# Mutating a nanobody against a DUF2288 protein

The target is a DUF2288 domain-containing protein from Gammaproteobacteria: MSVLDDPNLDLESRLNGQTGRIGWHELERYYARGVVRQVAKGLDLIAVGKAIIDNDQTQVEAWINNEQLRVPEDDQALAWHERNAELWALVIAPWVLVQEA

The starting binder was this nanobody: EVQLVESGGGLVQAGDSLRLSCTASGRTFSNDAKAWFRQAPGKEREFVSVIFRFPRFTDYADSVRGRFSISADSAKNTVYLQMNSLKPEDTAVYYCAVSQNLSLLDYVDESSYDHWGQGTQVTVSS

Folding the sequences together gives this model.
């Protein structure tokens, strides 16, 4: 059982345990499925994950409307591919949230 | 313990429509993956469709894309599979499945699902 799935840990601890650095080549198939979302540098990746789990529709929609939570553009994905960029990643199924270091 | 009960299966002719229902009881979470799989005689069970409620995301096997539609009613704790333009190749036992693993990415793999219904038979005559 992953740390994220342990109901005996508080949510922030569970999300920290699932956050890690991963190379873009490992994420490309999820980008092709349309489930990758880029989190803006000024926004806390853990806070976004928590809002999704807590079903905070107003906050999540606000971030989407302000492009702070967005589908990476193809030009961005190509740049990440060319250098196999390492990104912070947090998985909240089916979503893969990514953020540049 | 989560229990899943499918309904809505039956005998139909090619071109007909059916709607399957799956009602969950017991402890569930709003972010559970809810899916339909099917198993034709002599074949392995295969992915049909999945829904995640928030943010909403759906996916379909290529063989049913455009003909089948998955939806959910949170108030009734029920997931639906609307099956249109049915073909004899759609004949199978259809299973409802739920995964409570929030970090699960491989929703097309049956081994990813913790809870299963007993299935409902759909038979499409040519």
């Amino acid at each position: 059982m992953s740390v994220l799935d342990d109901p005996n840990l508080d949510l922030e601890s569970r999300l920290n345990g699932q956050t890690g650095r991963i190379g873009w080549h490992e994420l490309e198939r999820y980008y092709a499925r349309g489930v990758v979302r880029q989190v803006a540098k000024g926004l806390d990746l853990i806070a976004v994950g928590k809002a999704i789990i807590d079903n905070d529709q107003t906050q999540v929609e606000a971030w989407i409307n302000n492009e702070q939570l967005r589908v990476p553009e193809d030009d961005q994905a190509l740049a990440w591919h060319e250098r196999n960029a390492e990104l912070w990643a947090l998985v909240i199924a089916p979503w893969v949230l990514v953020q540049e270091a | 313990e989560v229990q899943l009960v499918e309904s809505g299966g039956g005998l139909v002719q090619a071109g007909d429509s059916l709607r399957l229902s799956c009602t969950a009881s017991g402890r569930t979470f709003s972010n559970d993956a809810k899916a339909w799989f099917r198993q034709a005689p002599g074949k392995e069970r295969e992915f049909v469709s999945v829904i995640f409620r928030f943010p909403r995301f759906t996916d379909y096997a290529d063989s049913v894309r455009g003909r089948f539609s998955i939806s959910a009613d949170s108030a009734k704790n029920t997931v639906y599979l609307q099956m249109n333009s049915l073909k004899p190749e759609d004949t199978a036992v259809y299973y409802c499945a739920v995964s409570q693993n929030l970090s699960l990415l491989d929703y097309v793999d049956e081994s990813s699902y913790d809870h299963w219904g007993q299935g409902t038979q759909v038979t499409v005559s040519s």

Numbering runs sequentially along each chain, without an antibody scheme. Every structure and binding outcome here was computed, with no affinity measurements behind it.

The site combined a helical stretch of the target, around Ile52 to Val60, with the segment from Val91 to Trp95. The nanobody's CDR1 hydrogen-bonded to the first, CDR2 spanned both, and CDR3 lay along the second. Each variant was compared with the reference, meaning the best design up to that point.

## Phe29Pro/Phe54Met/Ser103Phe/Leu104Glu

Phe29 in CDR1 had no stable contact, while Phe54 in CDR2 rested on target Ile52, Asn55, Gln57 and Val60. In CDR3, Ser103 and Leu104 only grazed the target around Ala93.

Predicted binding was stronger, and this variant became the reference. The pose shifted, with Phe103 settling against target Leu11, Arg14, Leu15, Gln18 and Ile53. Met54 traded target Ile52 for Asp56, while Pro29 and Glu104 made only glancing contacts. Covering a largely hydrophobic patch with an aromatic ring plausibly helped, though no mutation was isolated.

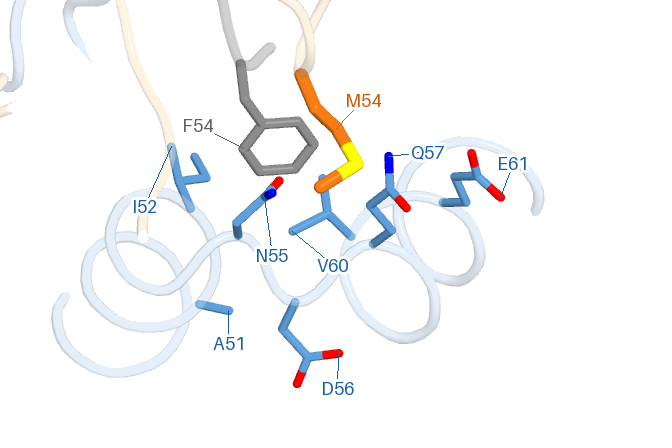
Phe54Met near target Ile52, Asn55, Gln57 and Val60, with the old side chain gray, the new one orange and target residues blue. In every panel, a dashed line is a polar contact in that particular model; the text follows the consensus of the predictions, so the two can differ.

## Met54Phe/Leu102Val/Phe103Tyr

Met54 lay along target Asn55 to Gln57 and Val60, Leu102 touched target Ile92, and Phe103 occupied its new patch.

The combination was predicted to diminish binding. Phe54 regained target Ile52 and Val102 made a backbone hydrogen bond with target Ala93, but Tyr103 lost target Leu11 and Arg14. Binder Asn31 also lost its hydrogen bonds to the target backbone. Those losses may have outweighed the gains, which included a salt bridge between binder Asp106 and target Arg33.

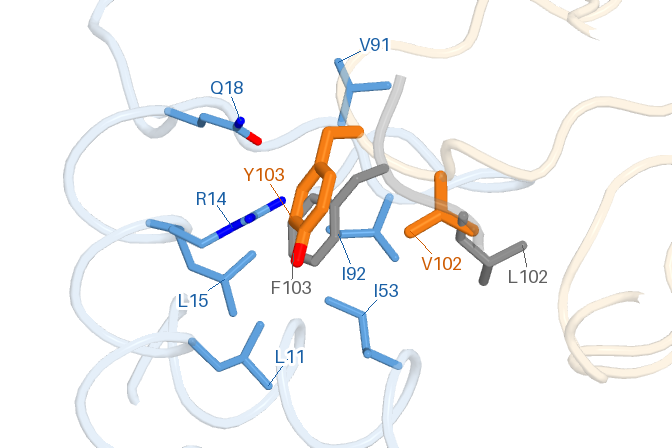
Phe103Tyr and Leu102Val near target Leu11, Leu15, Ile53 and Ile92.

## Asn101Val

Asn101 in CDR3 had no consistent contact with the target.

Replacing it made predicted binding much weaker. Val101 merely brushed target Ala93, so the contacts do not explain the drop. Asparagine may support a loop shape that β-branched valine disfavors.

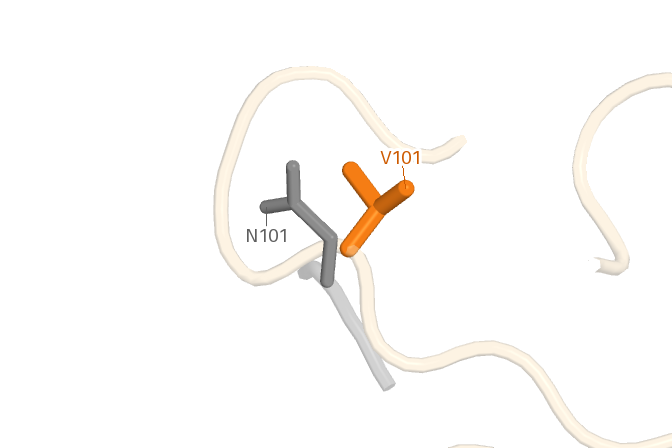
Asn101Val, with the old binder laid onto the new pose and no target residue close enough to draw.

## Ser30Glu/Phe52Leu/Arg53Gln/Leu102Met

Binder Phe52 sat against target Pro94 and Trp95, and Leu102 against target Ile92. Ser30 and Arg53 lightly touched target Asn55.

Predicted binding fell sharply, leaving no reliable pose. Aromatic rings pair well with proline and tryptophan, so losing Phe52 is one candidate cause among the four.

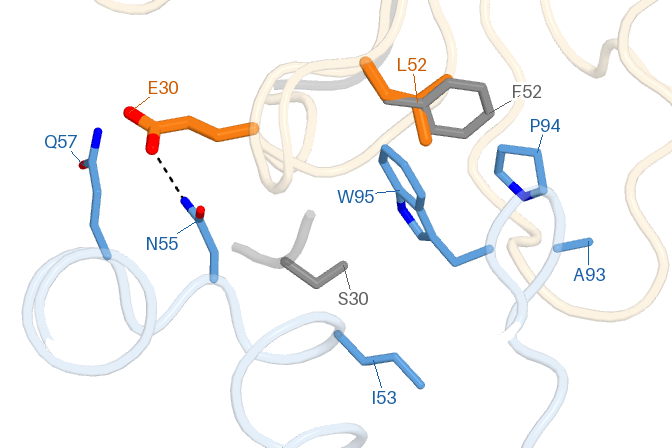
Phe52Leu and Ser30Glu near target Ile53, Asn55, Pro94 and Trp95.

## Met54His/Leu102Phe/Phe103Asp

These mutations replaced the side chains facing target Val60, Ile92 and the Leu11 patch, respectively.

The variant was predicted to bind far more weakly and could not be placed with confidence. Aspartate would bring a charge to a mostly nonpolar patch, a likely penalty, although the other mutations may have contributed.

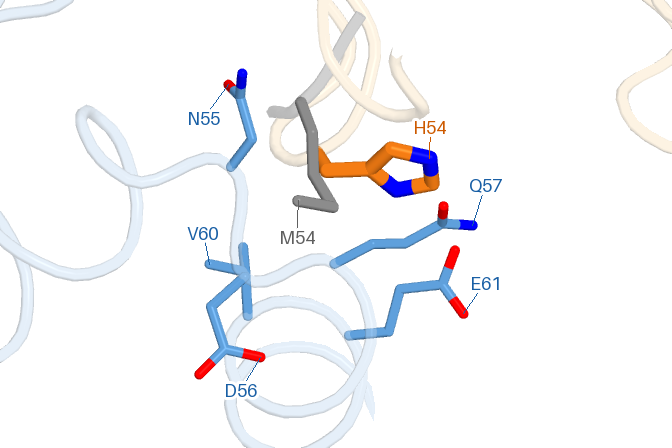
Met54His beside target Asn55, Asp56, Gln57, Val60 and Glu61.

## Ser30Trp

Ser30 in CDR1 just reached target Ile53 and Asn55.

This single mutation greatly diminished predicted binding, and no dependable pose emerged. Light contact evidently need not mean spare room: the indole may be too bulky for this spot.

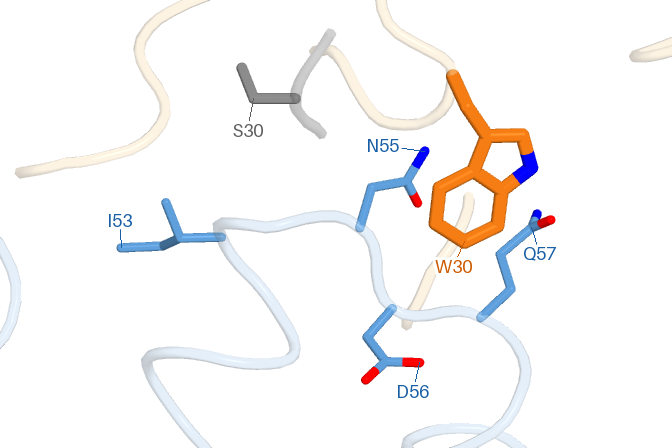
Ser30Trp near target Ile53, Asn55 and Gln57, with the variant laid onto the earlier design's pose.

## Ser30Asn/Phe103Tyr/Tyr107Met

Alongside Ser30 at the edge and Phe103 in its patch, this variant changed Tyr107, which leaned on target Pro94.

Binding was predicted to be weaker. Met107 kept the proline contact and Asn30 remained peripheral, but Tyr103 held only target Leu11 and Ile53. Binder Met54 also moved from target Asn55 and Gln57 toward Glu61. The added hydroxyl at 103 may fit the patch poorly, though it was not tested alone.

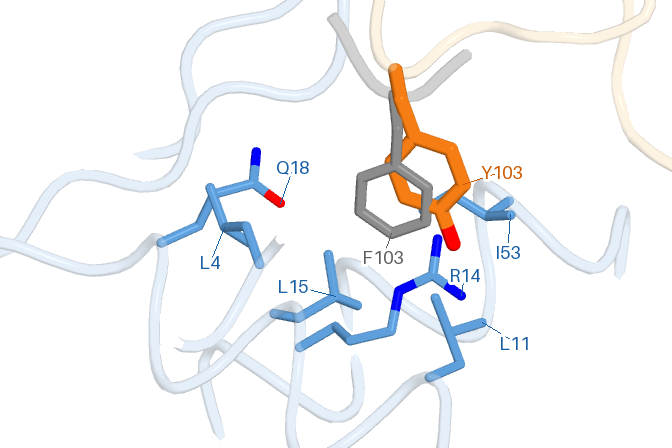
Phe103Tyr near target Leu11, Arg14, Leu15, Gln18 and Ile53.

## Phe57Asp/Leu102Phe/Tyr107Phe

Phe57 in CDR2 covered target Val35 and Pro94. Leu102 contacted target Ile92, and Tyr107 shared Pro94.

The result was much weaker predicted binding, with an uncertain pose. Aspartate would strip hydrophobic cover from target Val35, and a ring at 102 could crowd its neighbors. Either might be responsible.

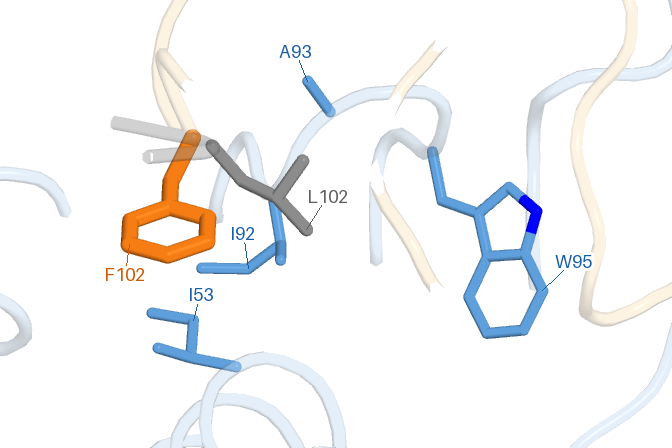
Leu102Phe near target Ile53, Ile92, Ala93 and Trp95.

## Asn31Tyr/Phe52Leu/Arg53Leu/Asn101Trp

Asn31 hydrogen-bonded to the backbone of target Ile52 and Ile53, and Phe52 met target Pro94 and Trp95. Arg53 and Asn101 had little or no contact.

Together, these mutations were predicted to diminish binding severely. No trustworthy pose remained to inspect, but tyrosine is unlikely to reproduce the short-range hydrogen bonding of asparagine, and the ring at 52 was gone again.

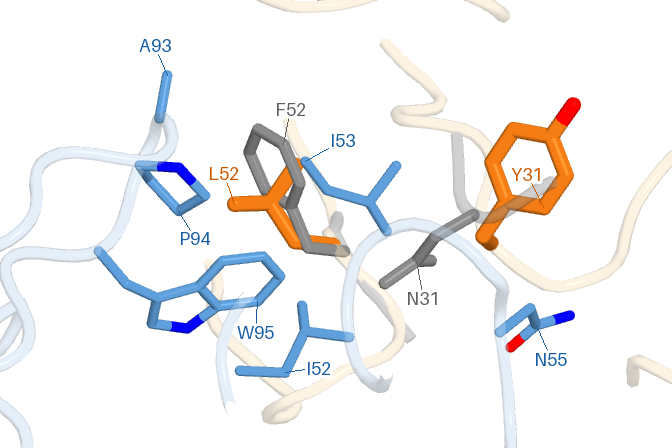
Asn31Tyr and Phe52Leu near target Ile52, Ile53, Pro94 and Trp95, with the variant laid onto the earlier design's pose.

## Ser30Ala/Pro55Arg/Phe103Tyr/Leu105Ile

Pro55 in CDR2 nestled against target Ile52 and Trp95, and Phe103 covered the Leu11 patch. Ser30 and Leu105 skimmed the target, the latter at Ala93.

Predicted binding dropped steeply, and the pose was unresolved. Arginine at 55 would put a positive charge between hydrophobic residues and near target Arg37, which may have been costly.

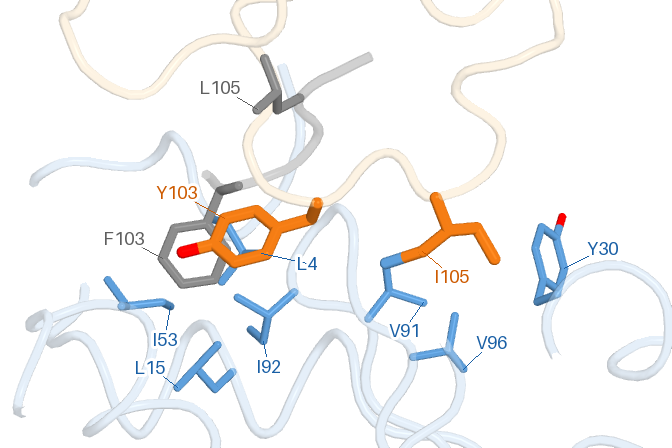
Phe103Tyr and Leu105Ile near target Leu15, Tyr30, Ile53 and Ile92.

## Phe52Val

Here the binder's ring against target Pro94 and Trp95 was changed on its own.

That was enough to make predicted binding far weaker, without a credible pose. Valine is hydrophobic but short, so the site probably needs the reach and flat face of phenylalanine. Both earlier Phe52Leu variants fit that reading.

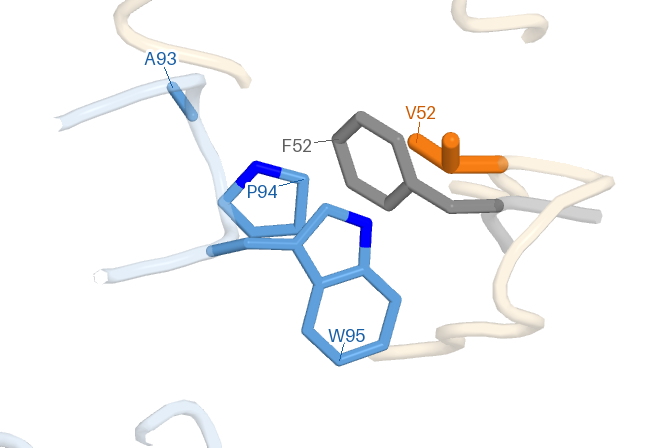
Phe52Val beside target Ala93, Pro94 and Trp95.

## Ser30His/Leu102Met/Phe103Gln/Leu105Phe

Leu102 and Phe103 supplied CDR3 packing against target Ile92 and the Leu11 patch, whereas Ser30 and Leu105 made only faint contact.

This set diminished predicted binding. His30 gained packing against target Ile53 and Asp54, but the three new CDR3 residues scarcely reached the target, and binder Asn31 lost its hydrogen bonds. Polar glutamine seems a poor substitute for the ring at 103.

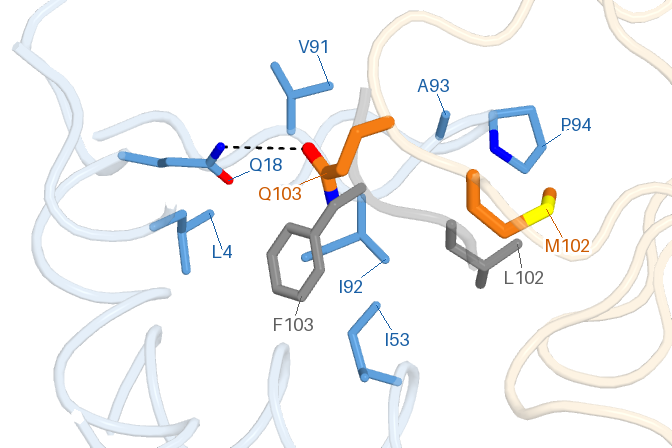
Phe103Gln and Leu102Met near target Gln18, Ile53, Ile92 and Ala93.

## Pro55Leu/Phe57Tyr/Ser99Ala

In CDR2, Pro55 touched target Ile52 and Trp95, and Phe57 touched target Val35 and Pro94. Ser99 in CDR3 had no regular contact.

These mutations were predicted to boost binding greatly, and all three entered the reference. Leu55 kept both of proline's partners and added a hydrogen bond from its backbone to target Arg37. Tyr57 lay against target Gly34, Val35 and Trp95, while Ala99 stayed out of contact.

Elsewhere, binder Leu105 formed a backbone hydrogen bond with target Ala93, although Asn31 lost some of its earlier contacts. A closer CDR2 fit around target Trp95 is a plausible explanation, but credit cannot be divided among the mutations.

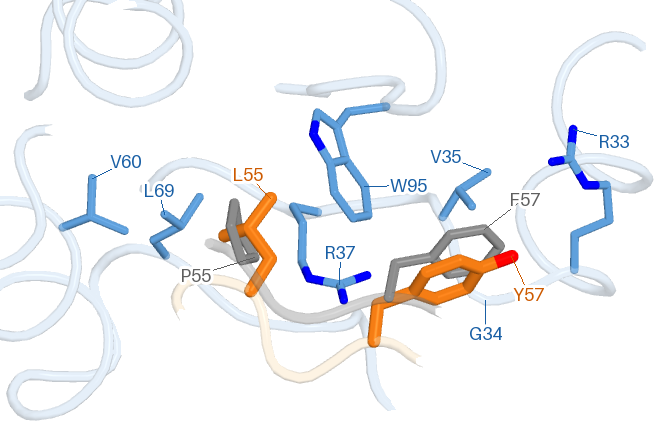
Pro55Leu and Phe57Tyr near target Gly34, Val35, Arg37 and Trp95.

## Leu55Phe/Tyr57Asp/Phe103Trp

Leu55 and Tyr57 both contacted target Trp95, and Phe103 now lay against target Leu11, Arg14 and Ile53.

Predicted binding was much weaker, with no convincing placement. The larger rings may have crowded their sites, and aspartate at 57 again removed an aromatic surface.

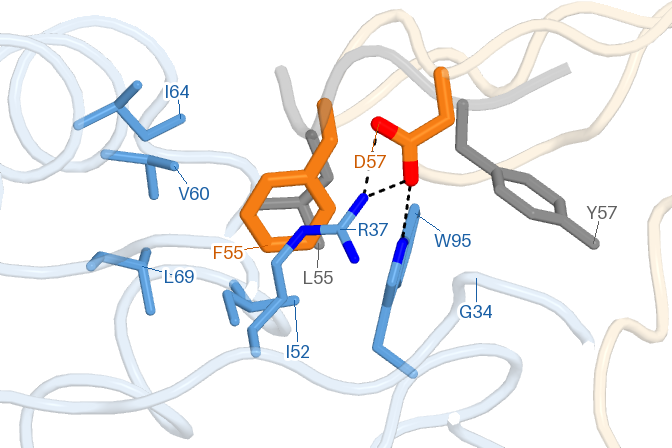
Leu55Phe and Tyr57Asp near target Gly34, Arg37, Ile52 and Trp95.

## Phe52Val/Tyr57Ile/Phe103Met

All three mutations replaced aromatics: Phe52 and Tyr57 around target Trp95, and Phe103 at the Leu11 patch.

A large loss of binding was predicted. Val52 kept target Pro94 but lost Trp95, and Ile57 lost target Gly34. Met103 retained the ring's partners and added target Ile92. Since Phe52Val had been damaging alone, it could account for much of the decline.

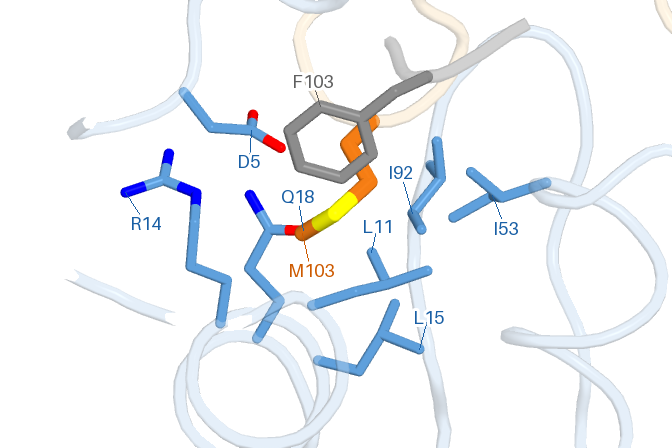
Phe103Met near target Leu11, Arg14, Ile53 and Ile92.

## Asp114Lys

Asp114, near the end of CDR3, made no lasting contact with the target.

The charge reversal boosted predicted binding and was carried forward. Lys114 made no lasting contact either, but binder Pro29 and Ser30 engaged target Asn55, with Ser30 also reaching Gln57. Meanwhile, binder Leu102 lost contacts and Glu104 lost a hydrogen bond to target Gln18. The effect was presumably indirect, through loop shape or attraction to a target with a net negative charge.

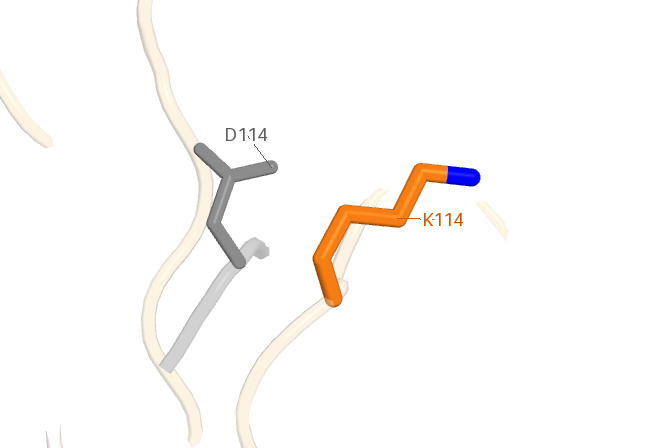
Asp114Lys, with no target residue close enough to draw.

## Asn101Val

In the updated reference, Asn101 lightly touched target Ala93, Pro94 and Trp95.

Valine once more made predicted binding far weaker, this time leaving the pose in doubt. Seeing a large loss in two backgrounds suggests that this asparagine has a structural role despite its sparse contacts.

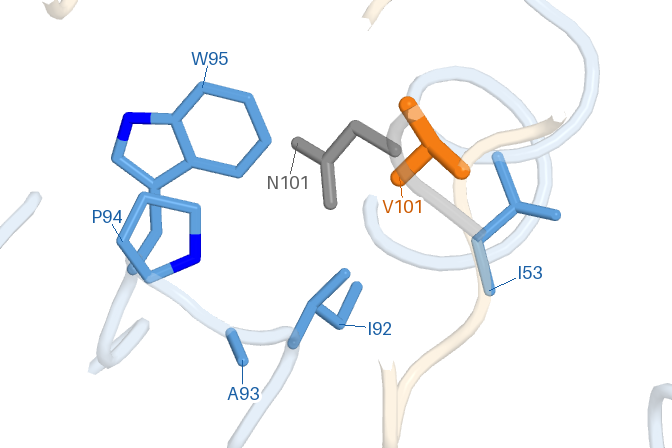
Asn101Val near target Ile92, Ala93, Pro94 and Trp95.

## Pro29Thr

Pro29 in CDR1 rested against target Asn55.

Threonine was predicted to diminish binding. It kept that contact, but binder Asn31 lost its hydrogen bonds to target Ile53 and Asn55, along with its packing against Asn55. Proline's rigidity may help hold CDR1 in a shape that presents Asn31.

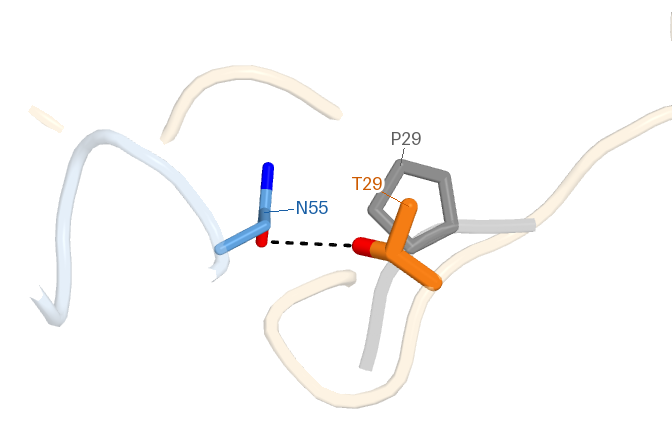
Pro29Thr beside target Asn55.

## What this target wants from a binder

The best design was the Asp114Lys variant, which also carried Phe29Pro/Phe54Met/Pro55Leu/Phe57Tyr/Ser99Ala/Ser103Phe/Leu104Glu. It had a confidently modelled interface and much stronger predicted binding than the starting nanobody.

Its sequence was: EVQLVESGGGLVQAGDSLRLSCTASGRTPSNDAKAWFRQAPGKEREFVSVIFRMLRYTDYADSVRGRFSISADSAKNTVYLQMNSLKPEDTAVYYCAVAQNLFELDYVDESSYKHWGQGTQVTVSS

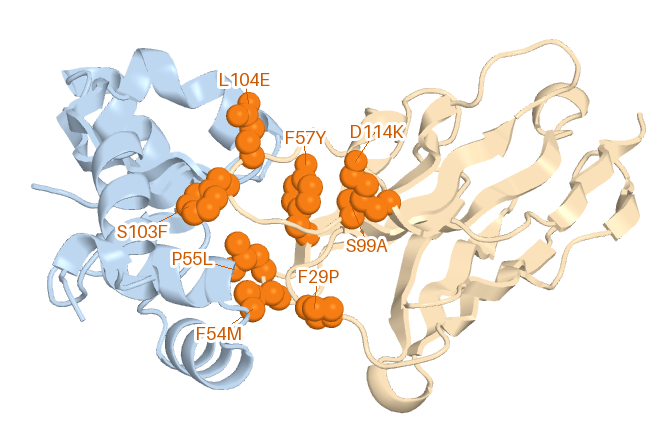
The final complex, with the target pale blue, the binder pale orange and side chains that differ from the start shown as orange spheres.

The predictions favor hydrophobic cover from CDR2 around target Pro94 and Trp95. Phenylalanine at binder position 52 has the most direct support. Leu55 and Tyr57 complete the cluster, and in the final model they hydrogen-bonded to target Arg37 and the Arg33 backbone, respectively. Flexible, nonpolar Met54 covers target Ile52 and Val60.

In CDR3, the favored arrangement places Phe103 against target Leu11, Arg14 and Leu15, with backbone hydrogen bonds from positions 103 and 105 to target Ala93, and Tyr107 against Pro94. In CDR1, it pairs a rigid Pro29 with small, polar Ser30 and Asn31, which hydrogen-bond to target Asn55 and the Ile52–Ile53 backbone. Asn101 and Lys114 are also favored, despite little or no direct contact.

The clearest things to avoid, judging by single mutations, are valine at binder positions 52 or 101, tryptophan at 30 and threonine at 29. Charged residues at 55, 57 or 103, and tyrosine at 103, also accompanied weaker predicted binding, though only in combination with other mutations.